The target is a toxin from Streptomyces, possibly a single domain of it.

Target sequence: MPVDLTGTCLTLDDGHPAVRFTRTYDHPADRVWQFVTDPDELEQWFPFRAEMELRPGGTIRFSGPDVPEFTGRVLAIDPPRHLSFEWGGDELHFDLEAVAERRTRFTLTNVLGEANTAARNGAGWEVCLGALDAKARGERFEGSHTGPSASWKEYYAGYLDAGAPSGAPVPGLD

Starting nanobody, numbered sequentially along the chain: EVQLVESGGGVVQPGGSLRLSCVASRITRPLPVMAWYRQTPGNQRDWLATIIKEGGTAYADSVKGRFTVSRDNAKNTVYLQMNSLRPEDTALYYCRDLAGFYWGQGTLVTVSS

Structure prediction before any mutation:
Amino acid sequence: MPVDLTGTCLTLDDGHPAVRFTRTYDHPADRVWQFVTDPDELEQWFPFRAEMELRPGGTIRFSGPDVPEFTGRVLAIDPPRHLSFEWGGDELHFDLEAVAERRTRFTLTNVLGEANTAARNGAGWEVCLGALDAKARGERFEGSHTGPSASWKEYYAGYLDAGAPSGAPVPGLD
Amino acid sequence: EVQLVESGGGVVQPGGSLRLSCVASRITRPLPVMAWYRQTPGNQRDWLATIIKEGGTAYADSVKGRFTVSRDNAKNTVYLQMNSLRPEDTALYYCRDLAGFYWGQGTLVTVSS
């Protein structure tokens, strides 16, 4: 059962394994920045609500209705172009590039603490980014909320078939 | 390949105890946020307990005081100790990696009088 993967497994220049996703949204960079930094916007697609002190070294307080509060830390920030932060034993990097006045490229990079989590985390981000895609389309095209095109389990099988993790190339980013 | 594998389910009398395990295989670092859920036929999955890597926990009111979630980060294992079991605890029990949106296959617990 083939699925279309959008993530790429890679090894960064410092040797750390990562999974990376790129999306292009028909919104200005400042609006996409809100999608990825505002706690109410994040809650609609990200695994948790995240209340961030948006400054270098700032505290991020993650929460959900069934989750005790836990924390991360802002590693780097350059609004509206870059945010990186601690994500458990991993890092998340959000990068935004205005490619036109109302068109923004968003890149999510999950720097992995362990390479063999690539397929699992890749599948998880496919589902999350499917929700973000639907949110961005719904705002732009009212009523269009298709969500992710496959289940986590289907994405996970796809990543395994593609040879993730350990930086093995995977189909995606078309 | 990373997998979540639940075990420890079985048949138990009311008032009995079971300890469920959830092993995250083929990784060496603890997963940041893990949770237990259960599901009965025809119903939505119910959240039971969450544990973070640092040891903080949260519980649903329905199981508070009877169930205890714990973890052994060196073994990448999360446990659910279930005491004072009741027939209504009969369900398929799942662990979940909340950051990765991953569900295990589940382990069946049957509490029968």
């Amino acid at each position: 059962m083939p699925v279309d993967l959008t993530g790429t497994c890679l090894t960064l220049d410092d040797g750390h394994p990562a999974v990376r996703f790129t999306r292009t949204y028909d919104h200005p960079a400042d609006r996409v920045w809100q999608f990825v930094t505002d706690p109410d916007e994040l809650e609609q697609w990200f695994p948790f609500r995240a209340e961030m002190e948006l400054r270098p070294g700032g505290t991020i307080r993650f929460s959900g209705p069934d989750v005790p509060e836990f924390t991360g830390r802002v590693l780097a920030i350059d609004p509206p172009r870059h945010l990186s932060f601690e994500w458990g034993g991993d890092e998340l990097h959000f990068d935004l590039e205005a490619v036109a006045e109302r068109r923004t490229r968003f890149t999510l990079t999950n720097v992995l603490g362990e390479a063999n989590t690539a397929a699992r985390n890749g599948a998880g981000w496919e589902v999350c980014l499917g929700a973000l895609d639907a949110k961005a389309r719904g705002e732009r095209f009212e009523g269009s909320h298709t969500g992710p095109s496959a289940s986590w389990k289907e994405y996970y099988a796809g990543y395994l078939d593609a040879g993730a993790p350990s930086g093995a190339p995977v189909p995606g980013l078309d | 390949e990373v997998q979540l594998v639940e075990s420890g389910g079985g048949v138990v009398q009311p008032g009995g105890s079971l300890r469920l395990s959830c092993v995250a295989s083929r990784i060496t670092r603890p997963l940041p946020v893990m949770a237990w859920y259960r599901q009965t036929p025809g119903n939505q999955r119910d959240w039971l307990a969450t544990i973070i890597k640092e040891g903080g926990t949260a519980y649903a009111d329905s199981v508070k005081g009877r169930f205890t979630v714990s973890r052994d980060n060196a073994k990448n294992t999360v446990y659910l100790q279930m005491n004072s079991l009741r027939p209504e605890d009969t369900a398929l029990y799942y662990c979940r990696d909340l950051a990765g949106f991953y569900w295990g296959q589940g382990t069946l617990v049957t509490v029968s009088s």

All structures and binding effects described here were predicted by computation, and none was measured.

## Variant 1: A58W/Y102V

The first variant enlarged the binder's Ala58 in CDR2 to tryptophan and trimmed Tyr102 in CDR3 to valine. The starting nanobody had no reliable placement on the target, so neither residue had known partners. The pair was disfavored by the calculation and dropped. The variant's placement was also uncertain, leaving no contacts to explain the result.

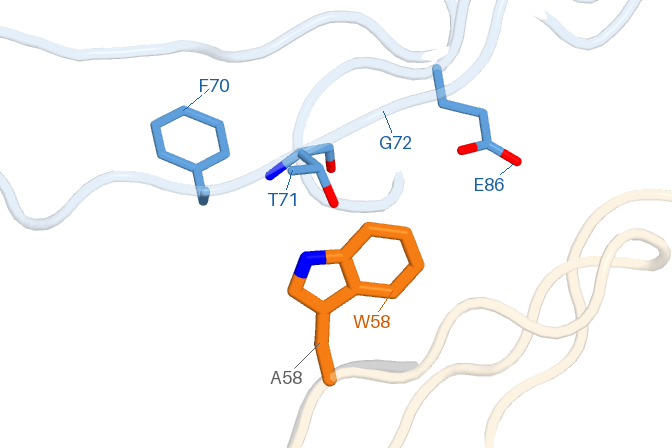
A58W near target Phe70, Thr71 and Glu86, with the old binder laid onto the new pose, the old side chain gray, the new one orange and target residues blue. The close-ups each come from a single predicted structure, whose polar contacts are dashed; a bond that most other predictions lack is treated as absent in the text.

## Variant 2: F101I

The binder's Phe101 in CDR3, also without assignable contacts, became isoleucine, which is hydrophobic but branched and not aromatic. The calculation disfavored this substitution. No dependable pose emerged, so a preference for the ring could only be a tentative inference.

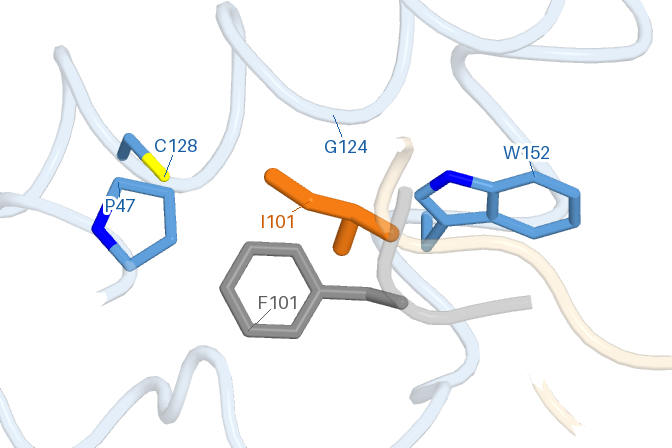
F101I with target Pro47, Gly124, Cys128 and Trp152.

## Variant 3: I27N/F101H

Again from the starting sequence, two hydrophobic binder residues with unknown partners were made more polar: Ile27 in CDR1 and Phe101 in CDR3. This variant was disfavored too. Its position on the target remained unresolved, and neither substitution could be singled out.

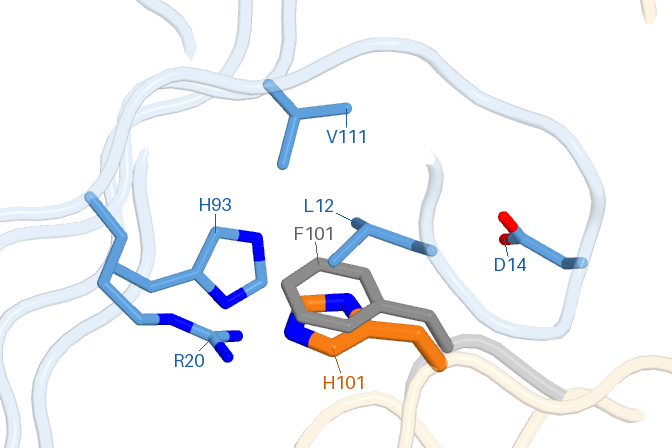
F101H, with the old binder laid onto the new pose, near target Leu12, Asp14, Arg20 and His93.

## Variant 4: L31Q/P32H

In the binder's CDR1, Leu31 became glutamine and Pro32 became histidine, neither having had defined contacts. The calculation strongly favored the pair, which became the working design.

The nanobody now had a credible pose. Its His32 lay against target Gly88 and hydrogen-bonded to the backbone of Gly89, while its Gln31 made no consistent contact. Glycines leave their backbone accessible to a partner, and removing proline may also have let CDR1 change shape. The two substitutions were not tested separately.

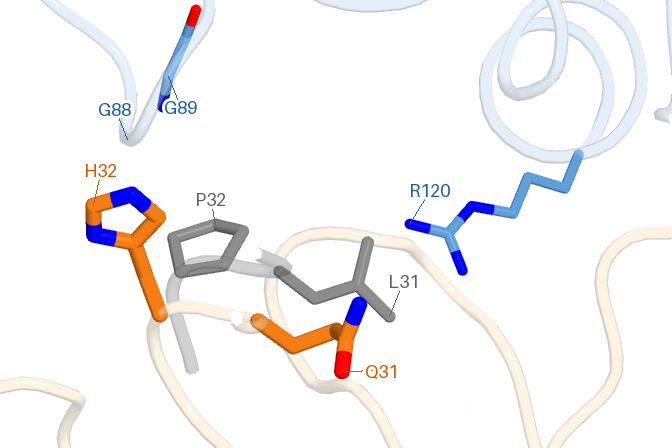
L31Q/P32H with target Gly88, Gly89 and Arg120.

## Variant 5: H32I

Isoleucine replaced the binder's His32, which had touched target Gly88 and Gly89. The change was disfavored, and histidine stayed. Ile32 rested on target Phe70 and Gly88, but its side chain could not hydrogen-bond to Gly89. Farther away, binder Glu1 lost its contacts with target Tyr156 and Ala168. These losses may have outweighed the added hydrophobic contact.

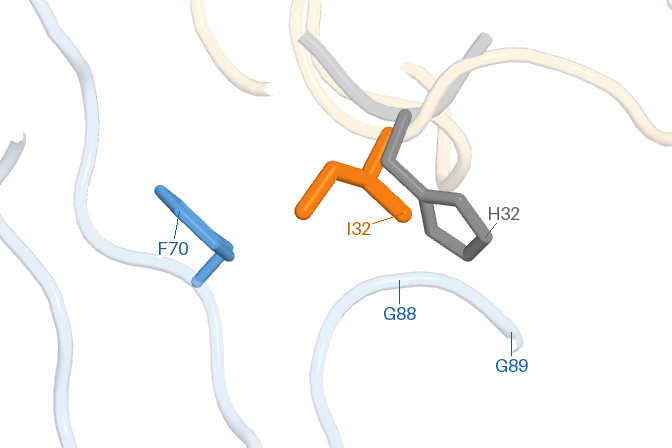
H32I with target Phe70, Gly88 and Gly89.

## Variant 6: R29Y

The binder's Arg29 in CDR1 was changed to tyrosine. It had hydrogen-bonded to the target's Gly89 backbone, lain along Gly113 and Glu114, and bonded to Glu114 through its own backbone. Tyrosine was strongly disfavored by the calculation, and the pose became uncertain. A broad, rigid ring may not have fitted where a flexible arginine could.

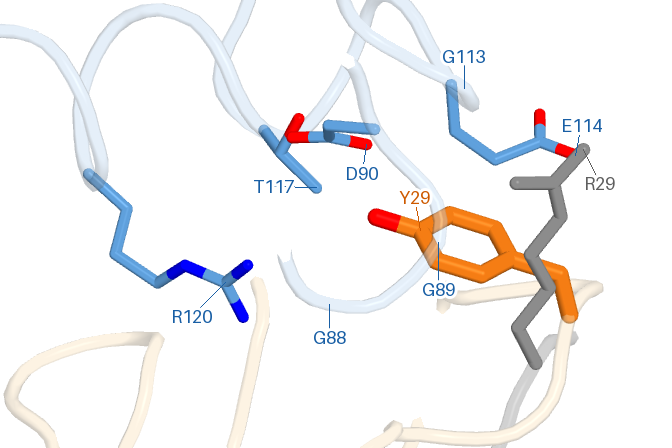
R29Y with target Gly89, Asp90, Gly113 and Glu114.

## Variant 7: T50N/I52L

Two binder CDR2 residues changed together. Thr50 had hydrogen-bonded to the backbone of target Asp66 and touched Pro68, while Ile52 had sat against target Pro68 and Phe70. The calculation heavily disfavored the pair, and the nanobody could no longer be placed reliably. Both substitutions kept the general polarity but removed beta branching, which suggests that shape mattered at one or both positions.

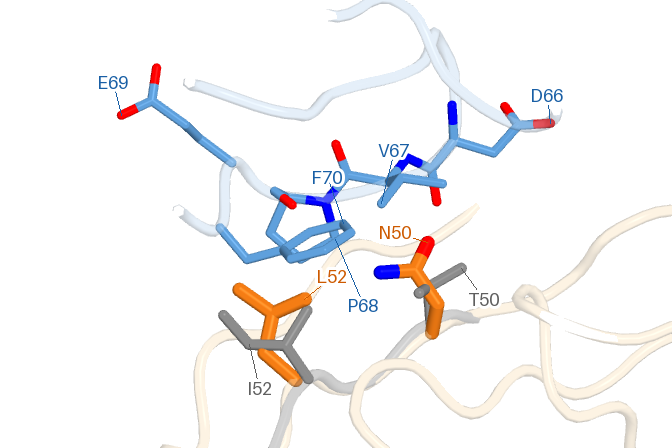
T50N/I52L laid onto the earlier design's pose, with target Asp66, Pro68 and Phe70.

## Variant 8: R29S/H32I

The binder's Arg29, which had reached target Gly89, Gly113 and Glu114, was shortened to serine. Its His32, against target Gly88 and Gly89, again became isoleucine. This combination was favored by the calculation, and both substitutions entered the working design.

Ser29 hydrogen-bonded to target Glu114 through both its side chain and its backbone, and Ile32 nestled against target Phe70, Trp87 and Gly88. Binder Val33 gained contact with target Val67, and the binder's Gly100 backbone bonded to target Trp152. In exchange, packing was lost between binder Glu1 and target Tyr156, and between binder Phe101 and target Asn121 and Trp125.

Since H32I alone had been disfavored, serine appears to have made the difference in this background. A short hydroxyl side chain suits a nearby carboxylate, and it may have let CDR1 settle so that isoleucine reached both aromatic rings.

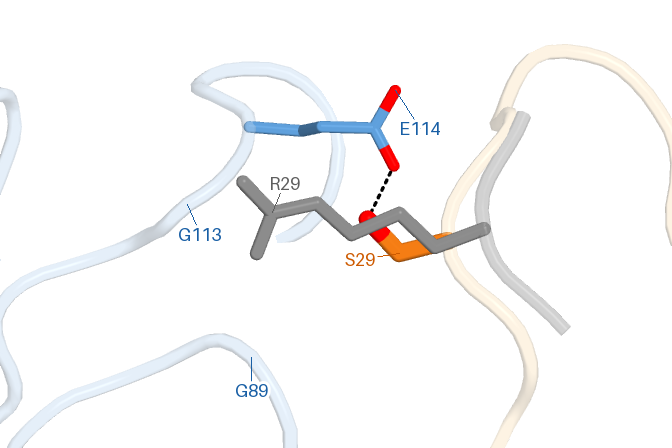
R29S with target Gly89, Gly113 and Glu114.

## Variant 9: R26F/T57F

Phenylalanine replaced two lightly engaged binder residues. Arg26 in CDR1 had grazed target Asn116, Gly167 and Ala168, and Thr57 in CDR2 had just reached target Pro68. The variant was strongly disfavored and had no trustworthy pose. Such faint contacts did not explain so large an effect.

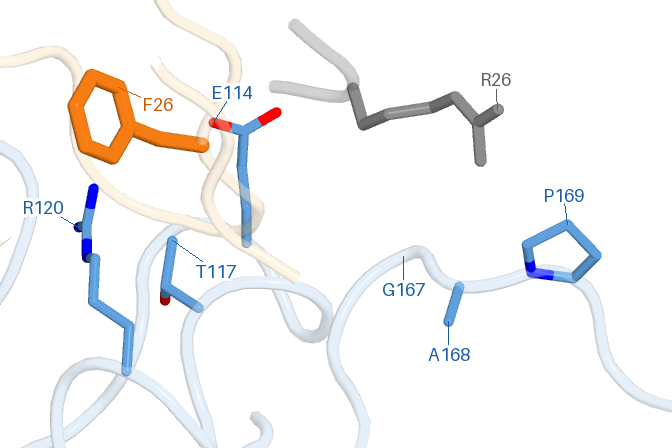
R26F laid onto the earlier design's pose, with target Thr117, Arg120, Gly167 and Ala168.

## Variant 10: T28N

Asparagine replaced the binder's Thr28 in CDR1, whose side chain and backbone had both hydrogen-bonded to target Glu114. The calculation disfavored this single change by a wide margin, and the placement became unreliable. Asparagine can also donate hydrogen bonds, so the likely problem was geometry: its amide sits farther from the backbone than threonine's hydroxyl does.

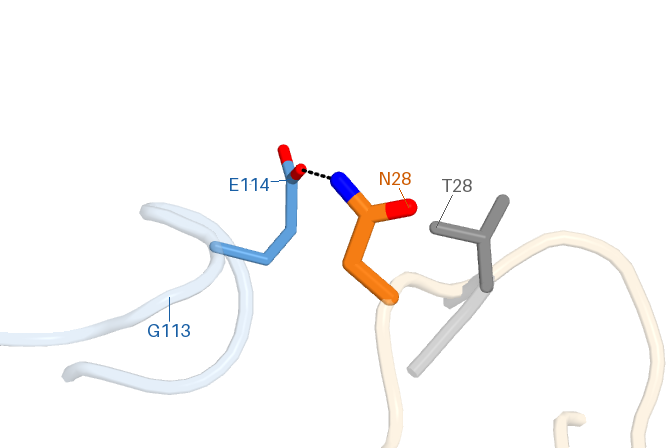
T28N with target Gly113 and Glu114.

## Variant 11: T57M/L98M

Methionine went in at binder Thr57, which had brushed target Pro68, and at Leu98 in CDR3, which had lightly touched target Phe48 and Val67. The result was strongly disfavored, with no settled pose. The contacts offered no clear cause, and either substitution could have been responsible.

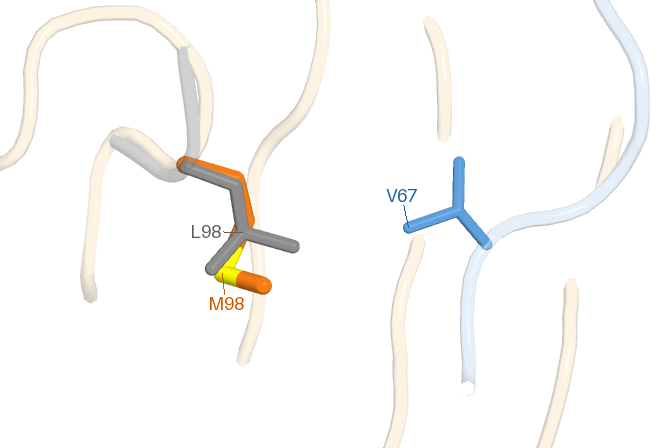
L98M laid onto the earlier design's pose, with target Val67.

## Variant 12: G100Y

The binder's Gly100 in CDR3, whose only contact had been a backbone hydrogen bond to target Trp152, became tyrosine. The calculation favored the substitution, and it joined the working design.

Tyr100 kept that backbone bond, packed against target Arg120, Asn121, Gly124 and Trp125, and hydrogen-bonded to Trp87 and Asn121. Nearby, binder Ala99 gained contact with target Trp87, and binder Phe101 with target Val127. A glycine in a helix, like target Gly124, leaves a hollow on the surface. Tyrosine probably suited it by supplying a ring to fill the space and a hydroxyl for the surrounding polar groups.

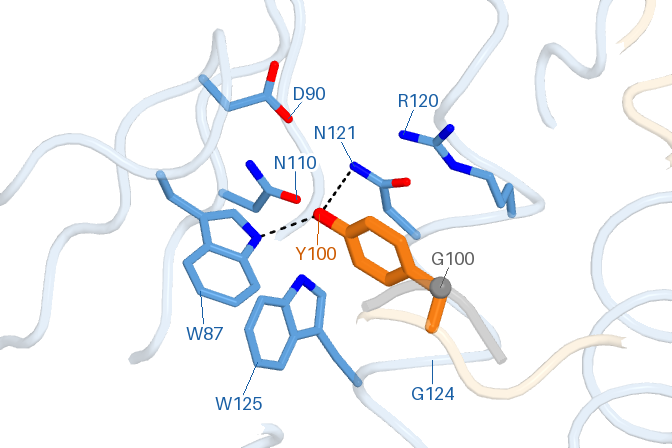
G100Y with target Trp87, Arg120, Asn121, Gly124 and Trp125.

## Variant 13: Y100E/F101W

Glutamate replaced the binder's Tyr100, which had linked target Trp87 to the helix around Gly124. Tryptophan replaced its Phe101, which had touched target Pro47, Val127 and Cys128. This pair was strongly disfavored by the calculation and left the pose in doubt. Burying a charge in the tyrosine's place could have been costly, as could crowding the neighboring site with a larger ring.

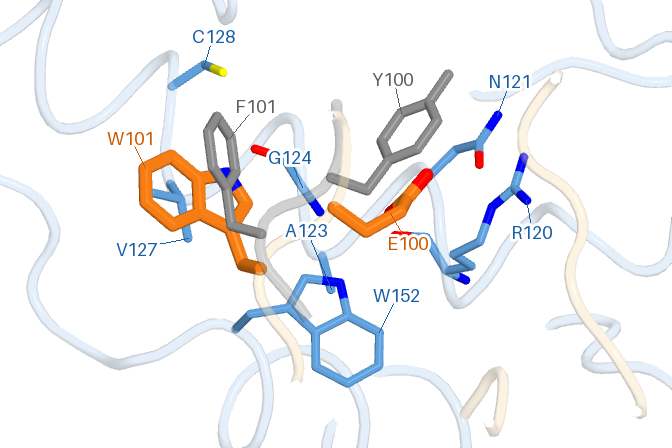
Y100E/F101W laid onto the earlier design's pose, with target Arg120, Asn121, Val127 and Cys128.

## Variant 14: F101I/Y102R

The binder's Phe101, against target Pro47, Val127 and Cys128, became isoleucine, while its Tyr102, against target Arg120 and Trp152, became arginine. The calculation strongly disfavored the variant and gave no convincing placement. Losing the aromatic surfaces may have hurt, and the new arginine would have brought a positive charge close to target Arg120.

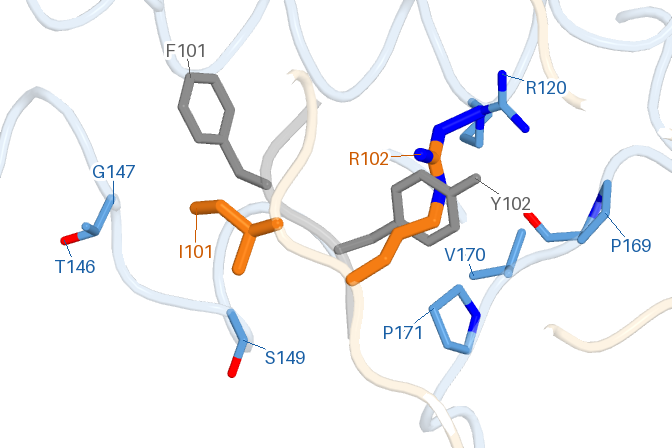
F101I/Y102R with target Arg120, Ser149, Pro169 and Val170.

## Variant 15: L98P/Y100G

Proline replaced the binder's Leu98, which had leaned on target Phe48. Its Tyr100, seated between target Trp87 and the helix, reverted to glycine. The variant was heavily disfavored, so the working design stood.

Pro98 still touched target Phe48, but Gly100 only skimmed target Arg120 and Trp152. Binder Ala99 lost target Trp87, and binder Phe101 shifted from target Val127 to Gly124 and Trp152. A new salt bridge from binder Asp97 to target Arg120 apparently did not compensate. Given variant 12, losing tyrosine probably contributed, though proline may also have strained the loop.

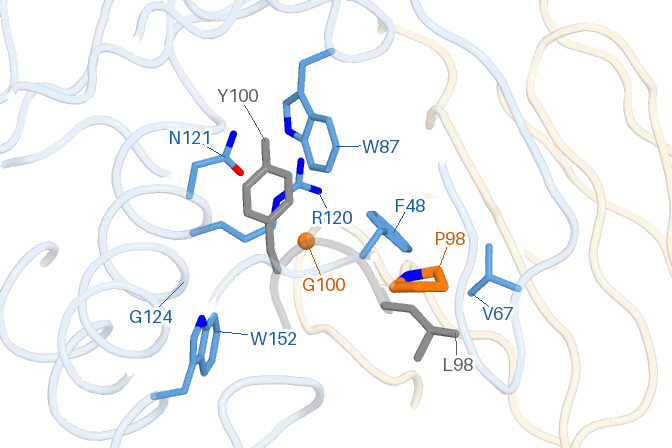
L98P/Y100G with target Phe48, Trp87, Arg120 and Trp152.

## What the predictions favor

The best design overall was variant 12, carrying R29S/L31Q/P32I/G100Y. It was strongly favored over the start and had a confidently predicted interface.

Final sequence: EVQLVESGGGVVQPGGSLRLSCVASRITSPQIVMAWYRQTPGNQRDWLATIIKEGGTAYADSVKGRFTVSRDNAKNTVYLQMNSLRPEDTALYYCRDLAYFYWGQGTLVTVSS

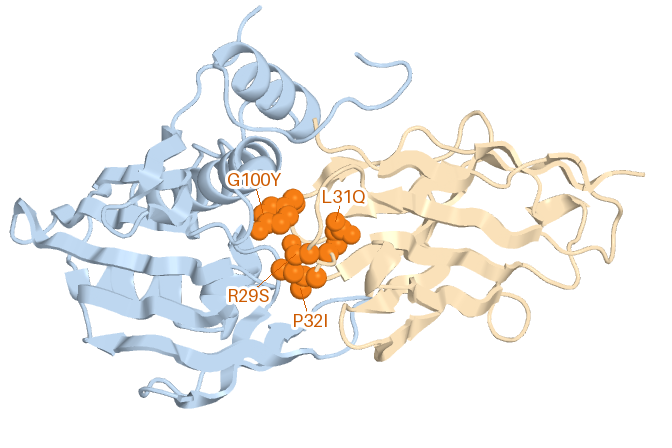
The final complex, with the target pale blue, the binder pale orange and side chains that differ from the start as orange spheres.

The predictions favor an aromatic CDR3 against the target's helices. The clearest case is binder Tyr100, which covers target Gly124 and hydrogen-bonds to Trp87 and Asn121. Beside it, binder Phe101 meets target Pro47, Val127 and Cys128, and binder Tyr102 meets target Arg120 and Trp152.

In CDR1, they favor short hydroxyl side chains at 28 and 29 to hold target Glu114. Isoleucine at 32 fits against target Phe70 and Trp87, but was favored only alongside Ser29. In CDR2, beta-branched Thr50 and Ile52 cover the target stretch from Asp66 to Phe70.

The single substitutions argue against tyrosine at binder position 29, asparagine at 28 and, less firmly, isoleucine at 101. The paired ones suggest avoiding charges in place of the CDR3 rings and bulky hydrophobic replacements at lightly touching positions such as 26 and 57, although those effects were never isolated.